# Mutations in a nanobody designed against a bacterial lipoprotein

Target, a bacterial periplasmic or secreted lipoprotein (possibly a single domain of it): MKPISGKELSRAVERRGWELLRVAGSHHIYGKQGSVVRLSIPIHGNTPLKTGLLRHLMKMAEVGEDEI

Starting nanobody (VHH): EVQLVESGGGLVQPGGSLRLSCAASGFTFSDYYMSWVRQAPGKGLEWVATIGAGGRRAYYVDSVKGRFTISRDNAKKSLYLQMNSLRAEDTAVYYCAREAAGGFYYDALEGIDHRGQGTLVTVSS

Modelled complex:
Amino acid sequence: MKPISGKELSRAVERRGWELLRVAGSHHIYGKQGSVVRLSIPIHGNTPLKTGLLRHLMKMAEVGEDEI
Amino acid sequence: EVQLVESGGGLVQPGGSLRLSCAASGFTFSDYYMSWVRQAPGKGLEWVATIGAGGRRAYYVDSVKGRFTISRDNAKKSLYLQMNSLRAEDTAVYYCAREAAGGFYYDALEGIDHRGQGTLVTVSS
Repeated sequence: MKPISGKELSRAVERRGWELLRVAGSHHIYGKQGSVVRLSIPIHGNTPLKTGLLRHLMKMAEVGEDEI
Repeated sequence: EVQLVESGGGLVQPGGSLRLSCAASGFTFSDYYMSWVRQAPGKGLEWVATIGAGGRRAYYVDSVKGRFTISRDNAKKSLYLQMNSLRAEDTAVYYCAREAAGGFYYDALEGIDHRGQGTLVTVSS
């Protein structure tokens, strides 16, 4: 799994139609038309996301490893 | 204390319309994303629609798109659901729900920090 930051993941999910709903502290909260899912992406500069969280968010957003 | 009070439910024939209302009190209504969620008999809770704090963006489950319209009036602290072209499958208790402003959650149902007692909508011929 390639380590990426919350900023990089945010750009990837935006390309898949996820929209920023709001910012809550360090977390950017995304939603998508037709989906109950909320993506809560922590943004800490260029710090890579923890691998477990990254994998979970990618699964929920339906973003493949080749898209990051 | 946070209070959400739904009204406007009732019995309606298929193809009919209803307008649900929700009166909010005890919090700054205009700061919160609000949702309608529903629970059909014998089923779990289902997300129906969400509206942004300013009322400009709305999101719907696919099964209600084009038939339901969520709206809000921040001056009256009120949330609405206009339901058109109703089907038997829309029969449920409908709840007005507040989505938490912060915290960590993975979907709009987990994000509900308060909901009302609900209003029953029955679609039956």

The site comprises target strands bearing E19, L21, R22, H27 and S40, a loop from K32 to R38, and a helical patch formed by L53, H56, L57 and M60. Numbering is sequential along each chain and follows no antibody scheme. All structures and effects on binding are computed, not measured. Each trial mutates the best design so far, the incumbent, and is compared with it.

## Trial 1: R57→Y

Binder R57, in CDR2, forms a salt bridge with target E19. Tyrosine here is predicted to weaken binding and is not kept. The variant has no reliable pose, but losing the positive charge opposite E19 is a likely cause.

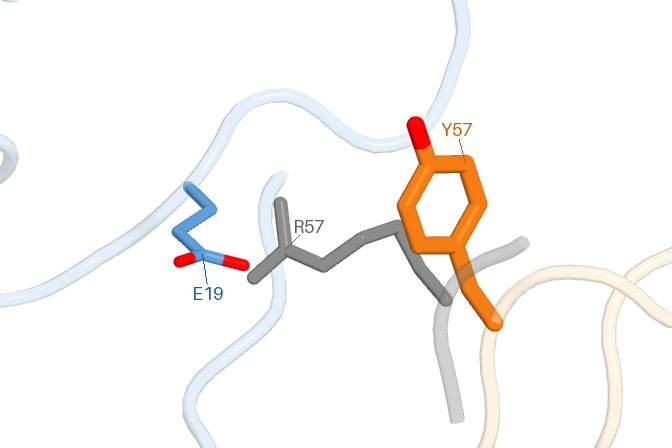
R57→Y beside target E19, with the old side chain in gray, the new one in orange and target residues in blue. These views use one predicted model apiece and draw its polar contacts as dashes; the discussion ignores those that don't recur across predictions.

## Trial 2: D107→S

In CDR3, binder D107 rests against target V36. Predicted affinity rises with serine, and this variant becomes the incumbent. S107 keeps the same contact, so the gain may come from removing a carboxylate that is costly to desolvate beside a nonpolar valine.

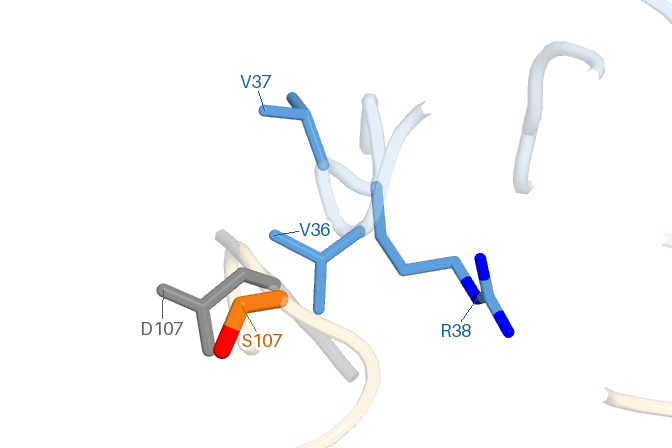
D107→S with target V36, V37 and R38.

## Trial 3: F104→I

Binder F104, also in CDR3, lies against target H27. The mutation to isoleucine is computed to be favorable and is carried forward. I104 still meets H27, showing that this contact needs no aromatic ring, although the contacts do not explain why isoleucine does better.

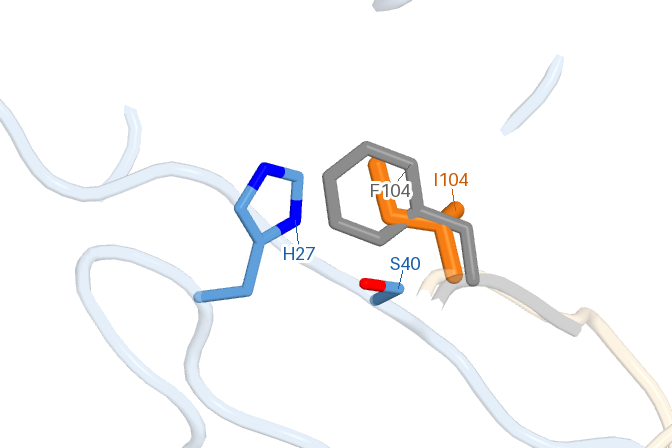
F104→I with target H27 and S40.

## Trial 4: T50→Q

Binder T50, in CDR2, hydrogen-bonds to target R38. With glutamine, predicted affinity falls sharply, so threonine stays. No dependable pose emerges. Glutamine can also form hydrogen bonds, but its longer side chain probably does not fit where the short threonine reaches R38.

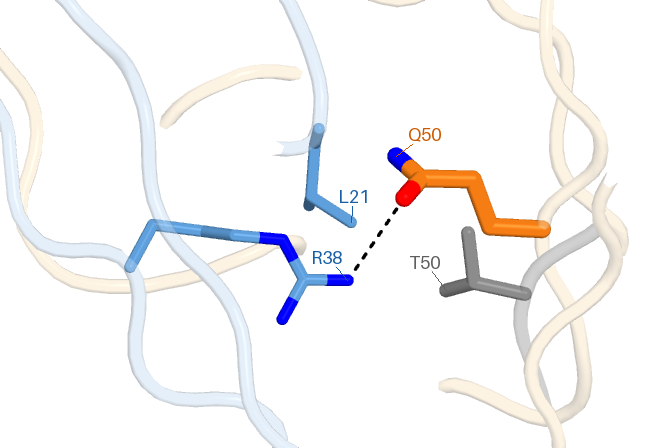
T50→Q with target L21 and R38.

## Trial 5: Y106→W

In CDR3, binder Y106 pairs its backbone with that of target R38 and touches L57 and M60. Tryptophan leaves predicted affinity essentially unchanged, and the incumbent stands. W106 retains the backbone hydrogen bond and contacts target L39, H56 and L57, apparently exchanging one packing arrangement for another of similar value.

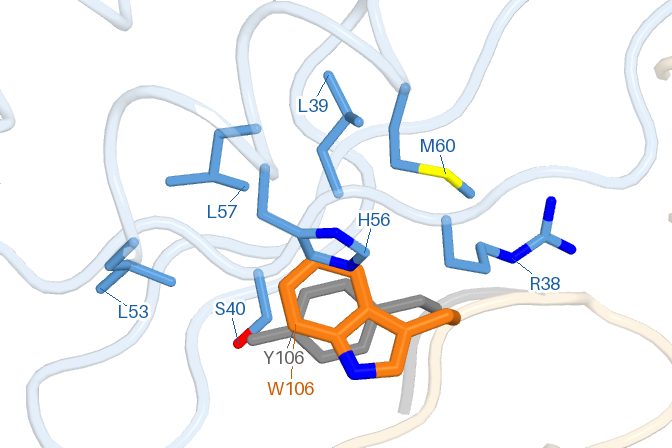
Y106→W with target R38, L39, H56, L57 and M60.

## Trial 6: T50→I, Y105→F, Y106→V and S107→G

Binder T50 in CDR2 hydrogen-bonds to target R38. In CDR3, Y105 hydrogen-bonds to target R22 and lies against R38, Y106 meets the R38 backbone, L57 and M60, and S107 touches V36.

The combination is computed to be strongly unfavorable and is discarded, with no reliable pose to inspect. Removing the hydroxyls of T50 and Y105 may cost the hydrogen bonds to the target arginines, but no single mutation can be blamed.

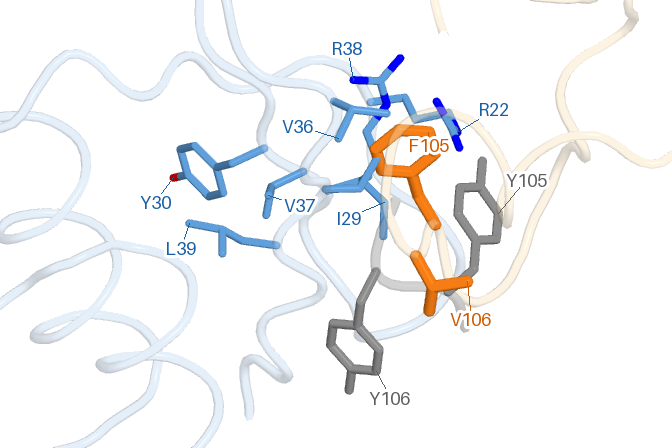
Y106→V and Y105→F, superimposed on the incumbent's pose, with target R22, I29 and V36 to L39.

## Trial 7: A108→Y

Binder A108, in CDR3, makes a main-chain hydrogen bond with the backbone of target V36. Tyrosine is predicted to weaken binding greatly, and alanine is retained. The variant cannot be placed with confidence. Backbone pairing brings the chains close together here, probably leaving no room for a large ring.

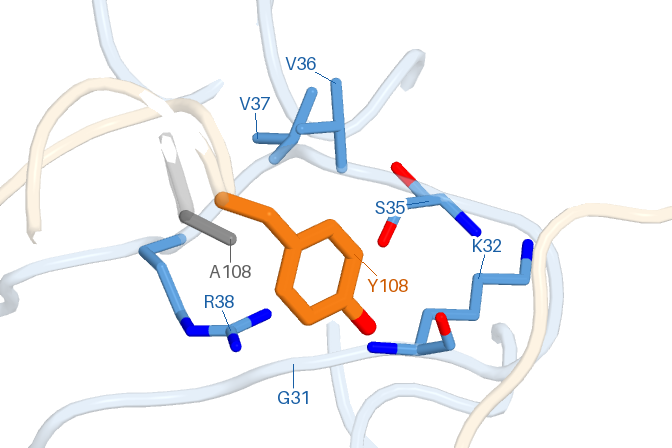
A108→Y, superimposed on the incumbent's pose, with target G31, K32 and S35 to R38.

## Trial 8: Y105→N

Binder Y105, in CDR3, hydrogen-bonds to target R22 while resting on R38. Predicted affinity falls steeply with asparagine, which is rejected. N105 still touches R38 but loses the bond to R22. Binder Y106 also loses contact with target L57, while the backbone of binder A101 gains a hydrogen bond to R22. Asparagine seems too short to span the arginines, and the new bond evidently does not compensate.

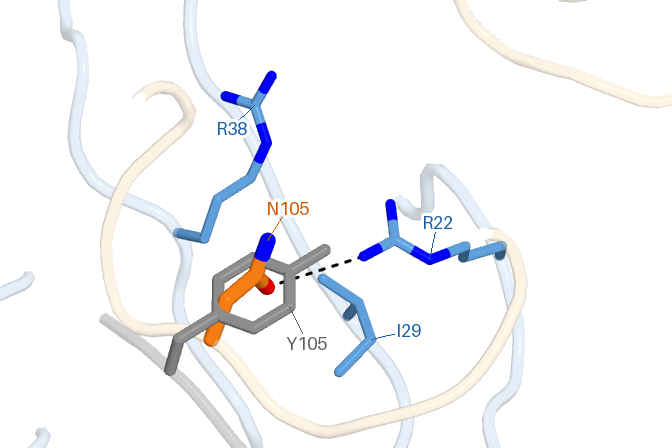
Y105→N with target R22, I29 and R38.

## Trial 9: Y33→R, Y59→N, I104→S and A108→Y

Binder Y33, in CDR1, contacts target L21 and hydrogen-bonds to its backbone. Y59, in CDR2, hydrogen-bonds to target E19 and touches L21 and Q33. In CDR3, I104 meets target H27 and A108 pairs with the V36 backbone.

Together the mutations lower predicted affinity greatly, and none is kept. The pose is uncertain. A108→Y was strongly unfavorable alone and could suffice to explain the result, so little is learned about the others.

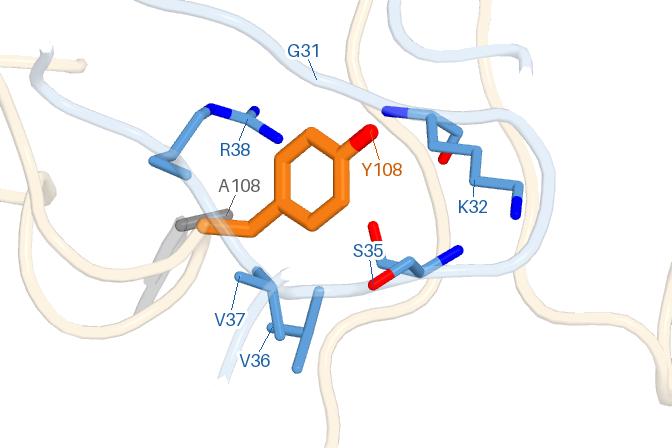
A108→Y from this combination, superimposed on the incumbent's pose, with target G31, K32 and S35 to R38.

## Trial 10: T50→W

Tryptophan replaces binder T50, the CDR2 hydrogen-bond partner of target R38. The mutation is computed to be highly unfavorable and is dropped. No trustworthy pose results. Since both a polar and an aromatic enlargement fare badly, space at this position is probably limited.

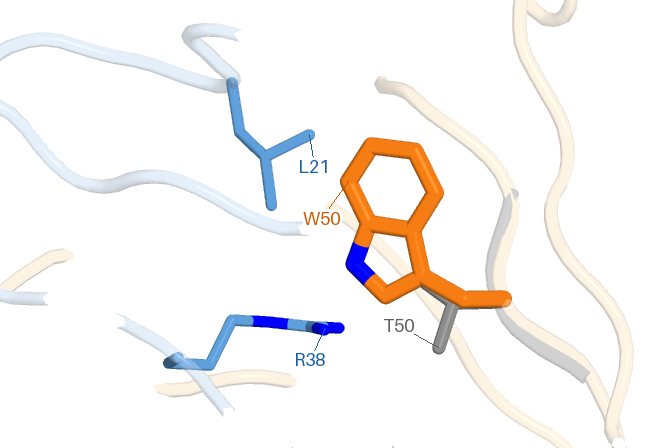
T50→W, superimposed on the incumbent's pose, with target L21 and R38.

## Trial 11: Y33→I, T50→Q, R57→G and Y106→F

These mutations span all the CDRs. Binder Y33 engages target L21, T50 bonds to target R38, R57 pairs with target E19, and Y106 meets the R38 backbone and the helical patch.

Predicted affinity falls far below that of the incumbent, which remains in place. The variant lacks a reliable pose. T50→Q was already very costly alone, and glycine cannot supply the salt bridge to E19, though the separate contributions are unresolved.

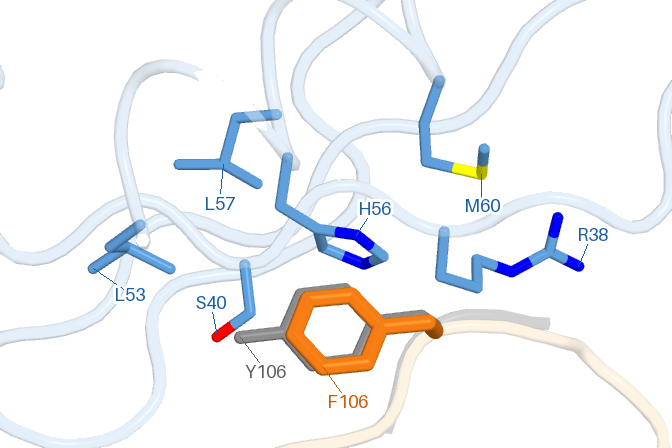
Y106→F with target R38, S40, L53, H56, L57 and M60.

## Trial 12: A58→F

Binder A58, in CDR2, hydrogen-bonds through its backbone to target Q33. Phenylalanine is predicted to weaken binding, so alanine stays. F58 preserves that bond and adds no target contact, leaving the decline unexplained by the contacts.

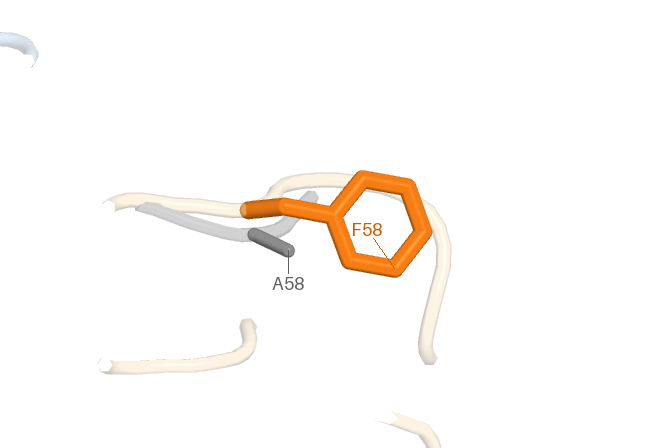
A58→F, with no target residue near enough to be drawn.

## Trial 13: A100→S

The backbone of binder A100, in CDR3, hydrogen-bonds to target R22. Serine raises predicted affinity and joins D107→S and F104→I in the incumbent. The bond to R22 persists, and the backbone of binder Y105 gains a hydrogen bond to target S40. The benefit may therefore be indirect, through a shift in CDR3 conformation.

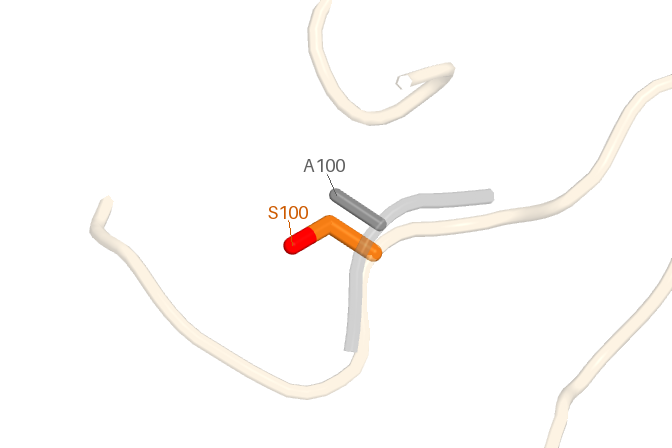
A100→S, with no target residue within drawing range.

## Trial 14: Y33→D, R57→W, A58→Y and A101→D

Binder Y33 in CDR1 engages target L21. In CDR2, R57 pairs with target E19 and the A58 backbone bonds to target Q33. A101, in CDR3, only grazes target R22 and A24.

This set is predicted to weaken binding severely and is discarded. No convincing pose is found. Aromatic residues at binder positions 57 and 58 were each unfavorable earlier and may contribute again, but the effects of the aspartates cannot be separated out.

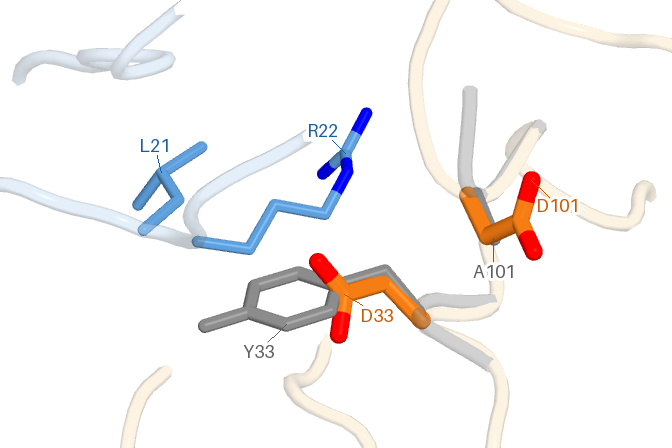
Y33→D and A101→D, superimposed on the incumbent's pose, with target L21 and R22.

## Trial 15: E99→K

Binder E99, in CDR3, lies against target R22 and forms salt bridges with R22 and R38. Lysine causes a large fall in predicted affinity, and glutamate is retained. Although the pose is unresolved, the likely reason is that charge reversal turns attraction to the arginines into repulsion.

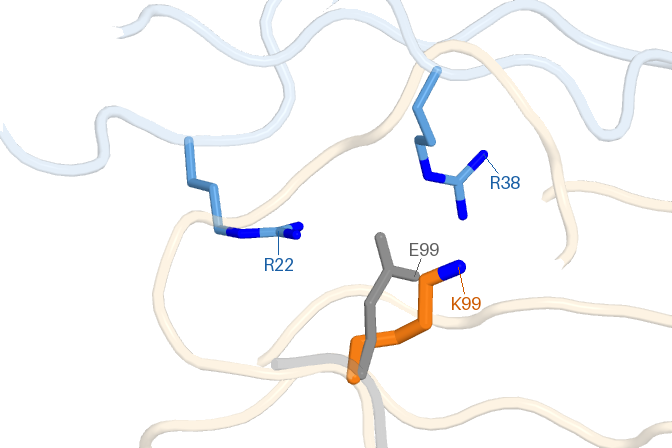
E99→K, superimposed on the incumbent's pose, with target R22 and R38.

## Trial 16: G102→A

Binder G102, in CDR3, makes marginal contact with target A24. Alanine is computed to be roughly neutral and is not adopted. A102 only brushes target R22 and A24, while binder Y59 and K65 lose contact with target K32 and Q33, respectively. The added methyl seems tolerated but buries little surface.

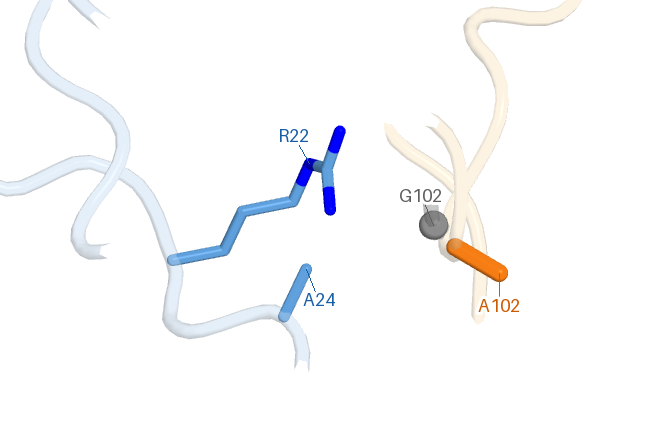
G102→A with target R22 and A24.

## Trial 17: Y33→L, G52→L, A101→D and Y106→W

Binder Y33 in CDR1 touches target L21 and bonds to its backbone, whereas G52 in CDR2 has no consistent target contact. In CDR3, A101 grazes target R22 and A24, and Y106 pairs with the R38 backbone and now touches S40 and M60.

The combination is predicted to strengthen binding and becomes the incumbent. L33 gives up the hydrogen bond but contacts target L21 and R22, and L52 also reaches L21. W106 keeps the backbone pairing and meets target S40, L53, H56 and L57. The backbones of binder D101 and G102 gain hydrogen bonds to target R22, and that of G103 takes over from Y105 in bonding to target S40. Binder Y105 gains contact with target I29, while Y59 and K65 lose target K32 and Q33, respectively.

Added nonpolar packing around L21 and a better-seated CDR3 are plausible reasons. No mutation can be credited individually, and Y106→W alone was about neutral in an earlier incumbent.

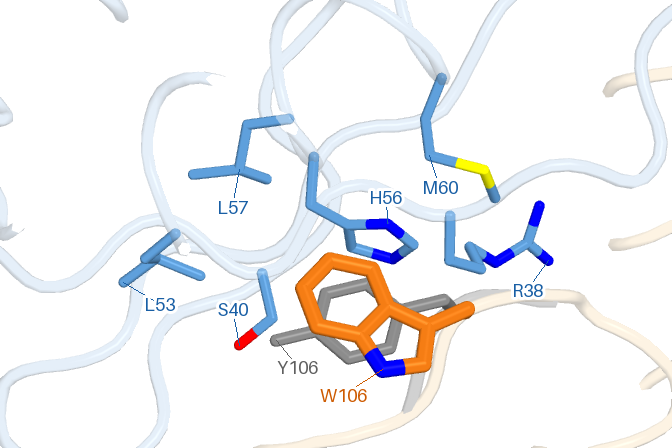
Y106→W with target R38, S40, L53, H56, L57 and M60.

## Trial 18: L33→F, R57→Y, Y105→S and L109→I

Binder L33 in CDR1 contacts target L21 and R22, and R57 in CDR2 pairs with target E19. In CDR3, Y105 hydrogen-bonds to target R22 and lies against R22, I29 and R38, while L109 touches target V36.

Predicted affinity falls sharply, and the mutations are rejected. There is no reliable pose, but the result is consistent with the earlier penalties for R57→Y and for shortening Y105.

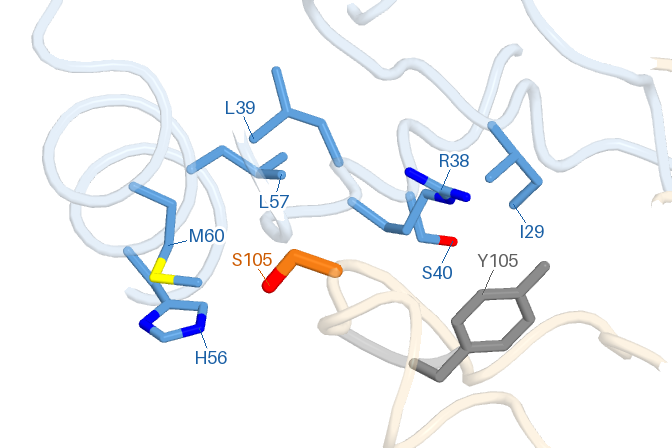
Y105→S, superimposed on the incumbent's pose, with target residues including I29, R38, L39 and S40.

## The final design

The best design overall comes from trial 17 and carries Y33→L, G52→L, A100→S, A101→D, F104→I, Y106→W and D107→S. Its predicted affinity is far above that of the starting nanobody, and its interface is modelled with confidence.

Final sequence: EVQLVESGGGLVQPGGSLRLSCAASGFTFSDYLMSWVRQAPGKGLEWVATILAGGRRAYYVDSVKGRFTISRDNAKKSLYLQMNSLRAEDTAVYYCARESDGGIYWSALEGIDHRGQGTLVTVSS

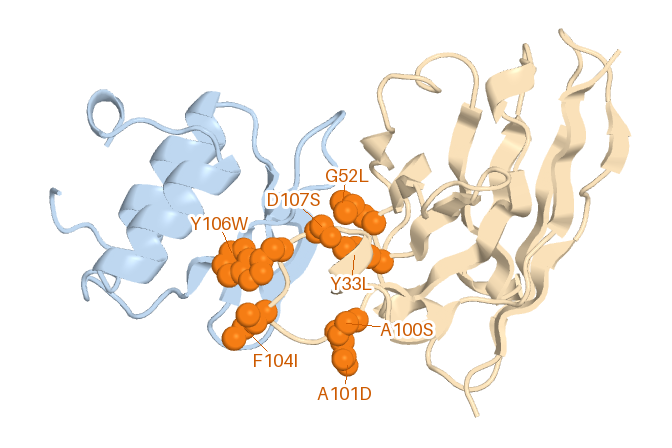
The final complex, with the target in pale blue, the binder in pale orange and side chains that differ from the start as orange spheres.

## What the predictions favor against this target

Around target R22 and R38, the predictions favor an acidic residue at binder position 99, a small hydrogen-bonding threonine at 50, and a tyrosine at 105 that reaches both arginines. Arginine at binder 57 complements target E19, assisted by Y59. Isoleucine at 104 suits target H27, and a small neutral serine at 107 is preferred to aspartate beside target V36. Leucines at 33 and 52 cover target L21 and tryptophan at 106 covers the helical patch, although their predicted benefit appears only in combination, together with D101.

Backbone hydrogen bonds carry much of the remaining interface: binder 58 and 60 to target Q33 and G34, 100 to 102 to R22, 103 to S40, 106 to R38, and 108 to V36. Side chains still matter at such positions, with serine favored over alanine at 100 and alanine over the aromatic residues tried at 58 and 108. Beyond avoiding bulk at those alanines, the predictions argue against enlarging T50, shortening Y105, removing the charge of R57 or placing a positive charge at 99.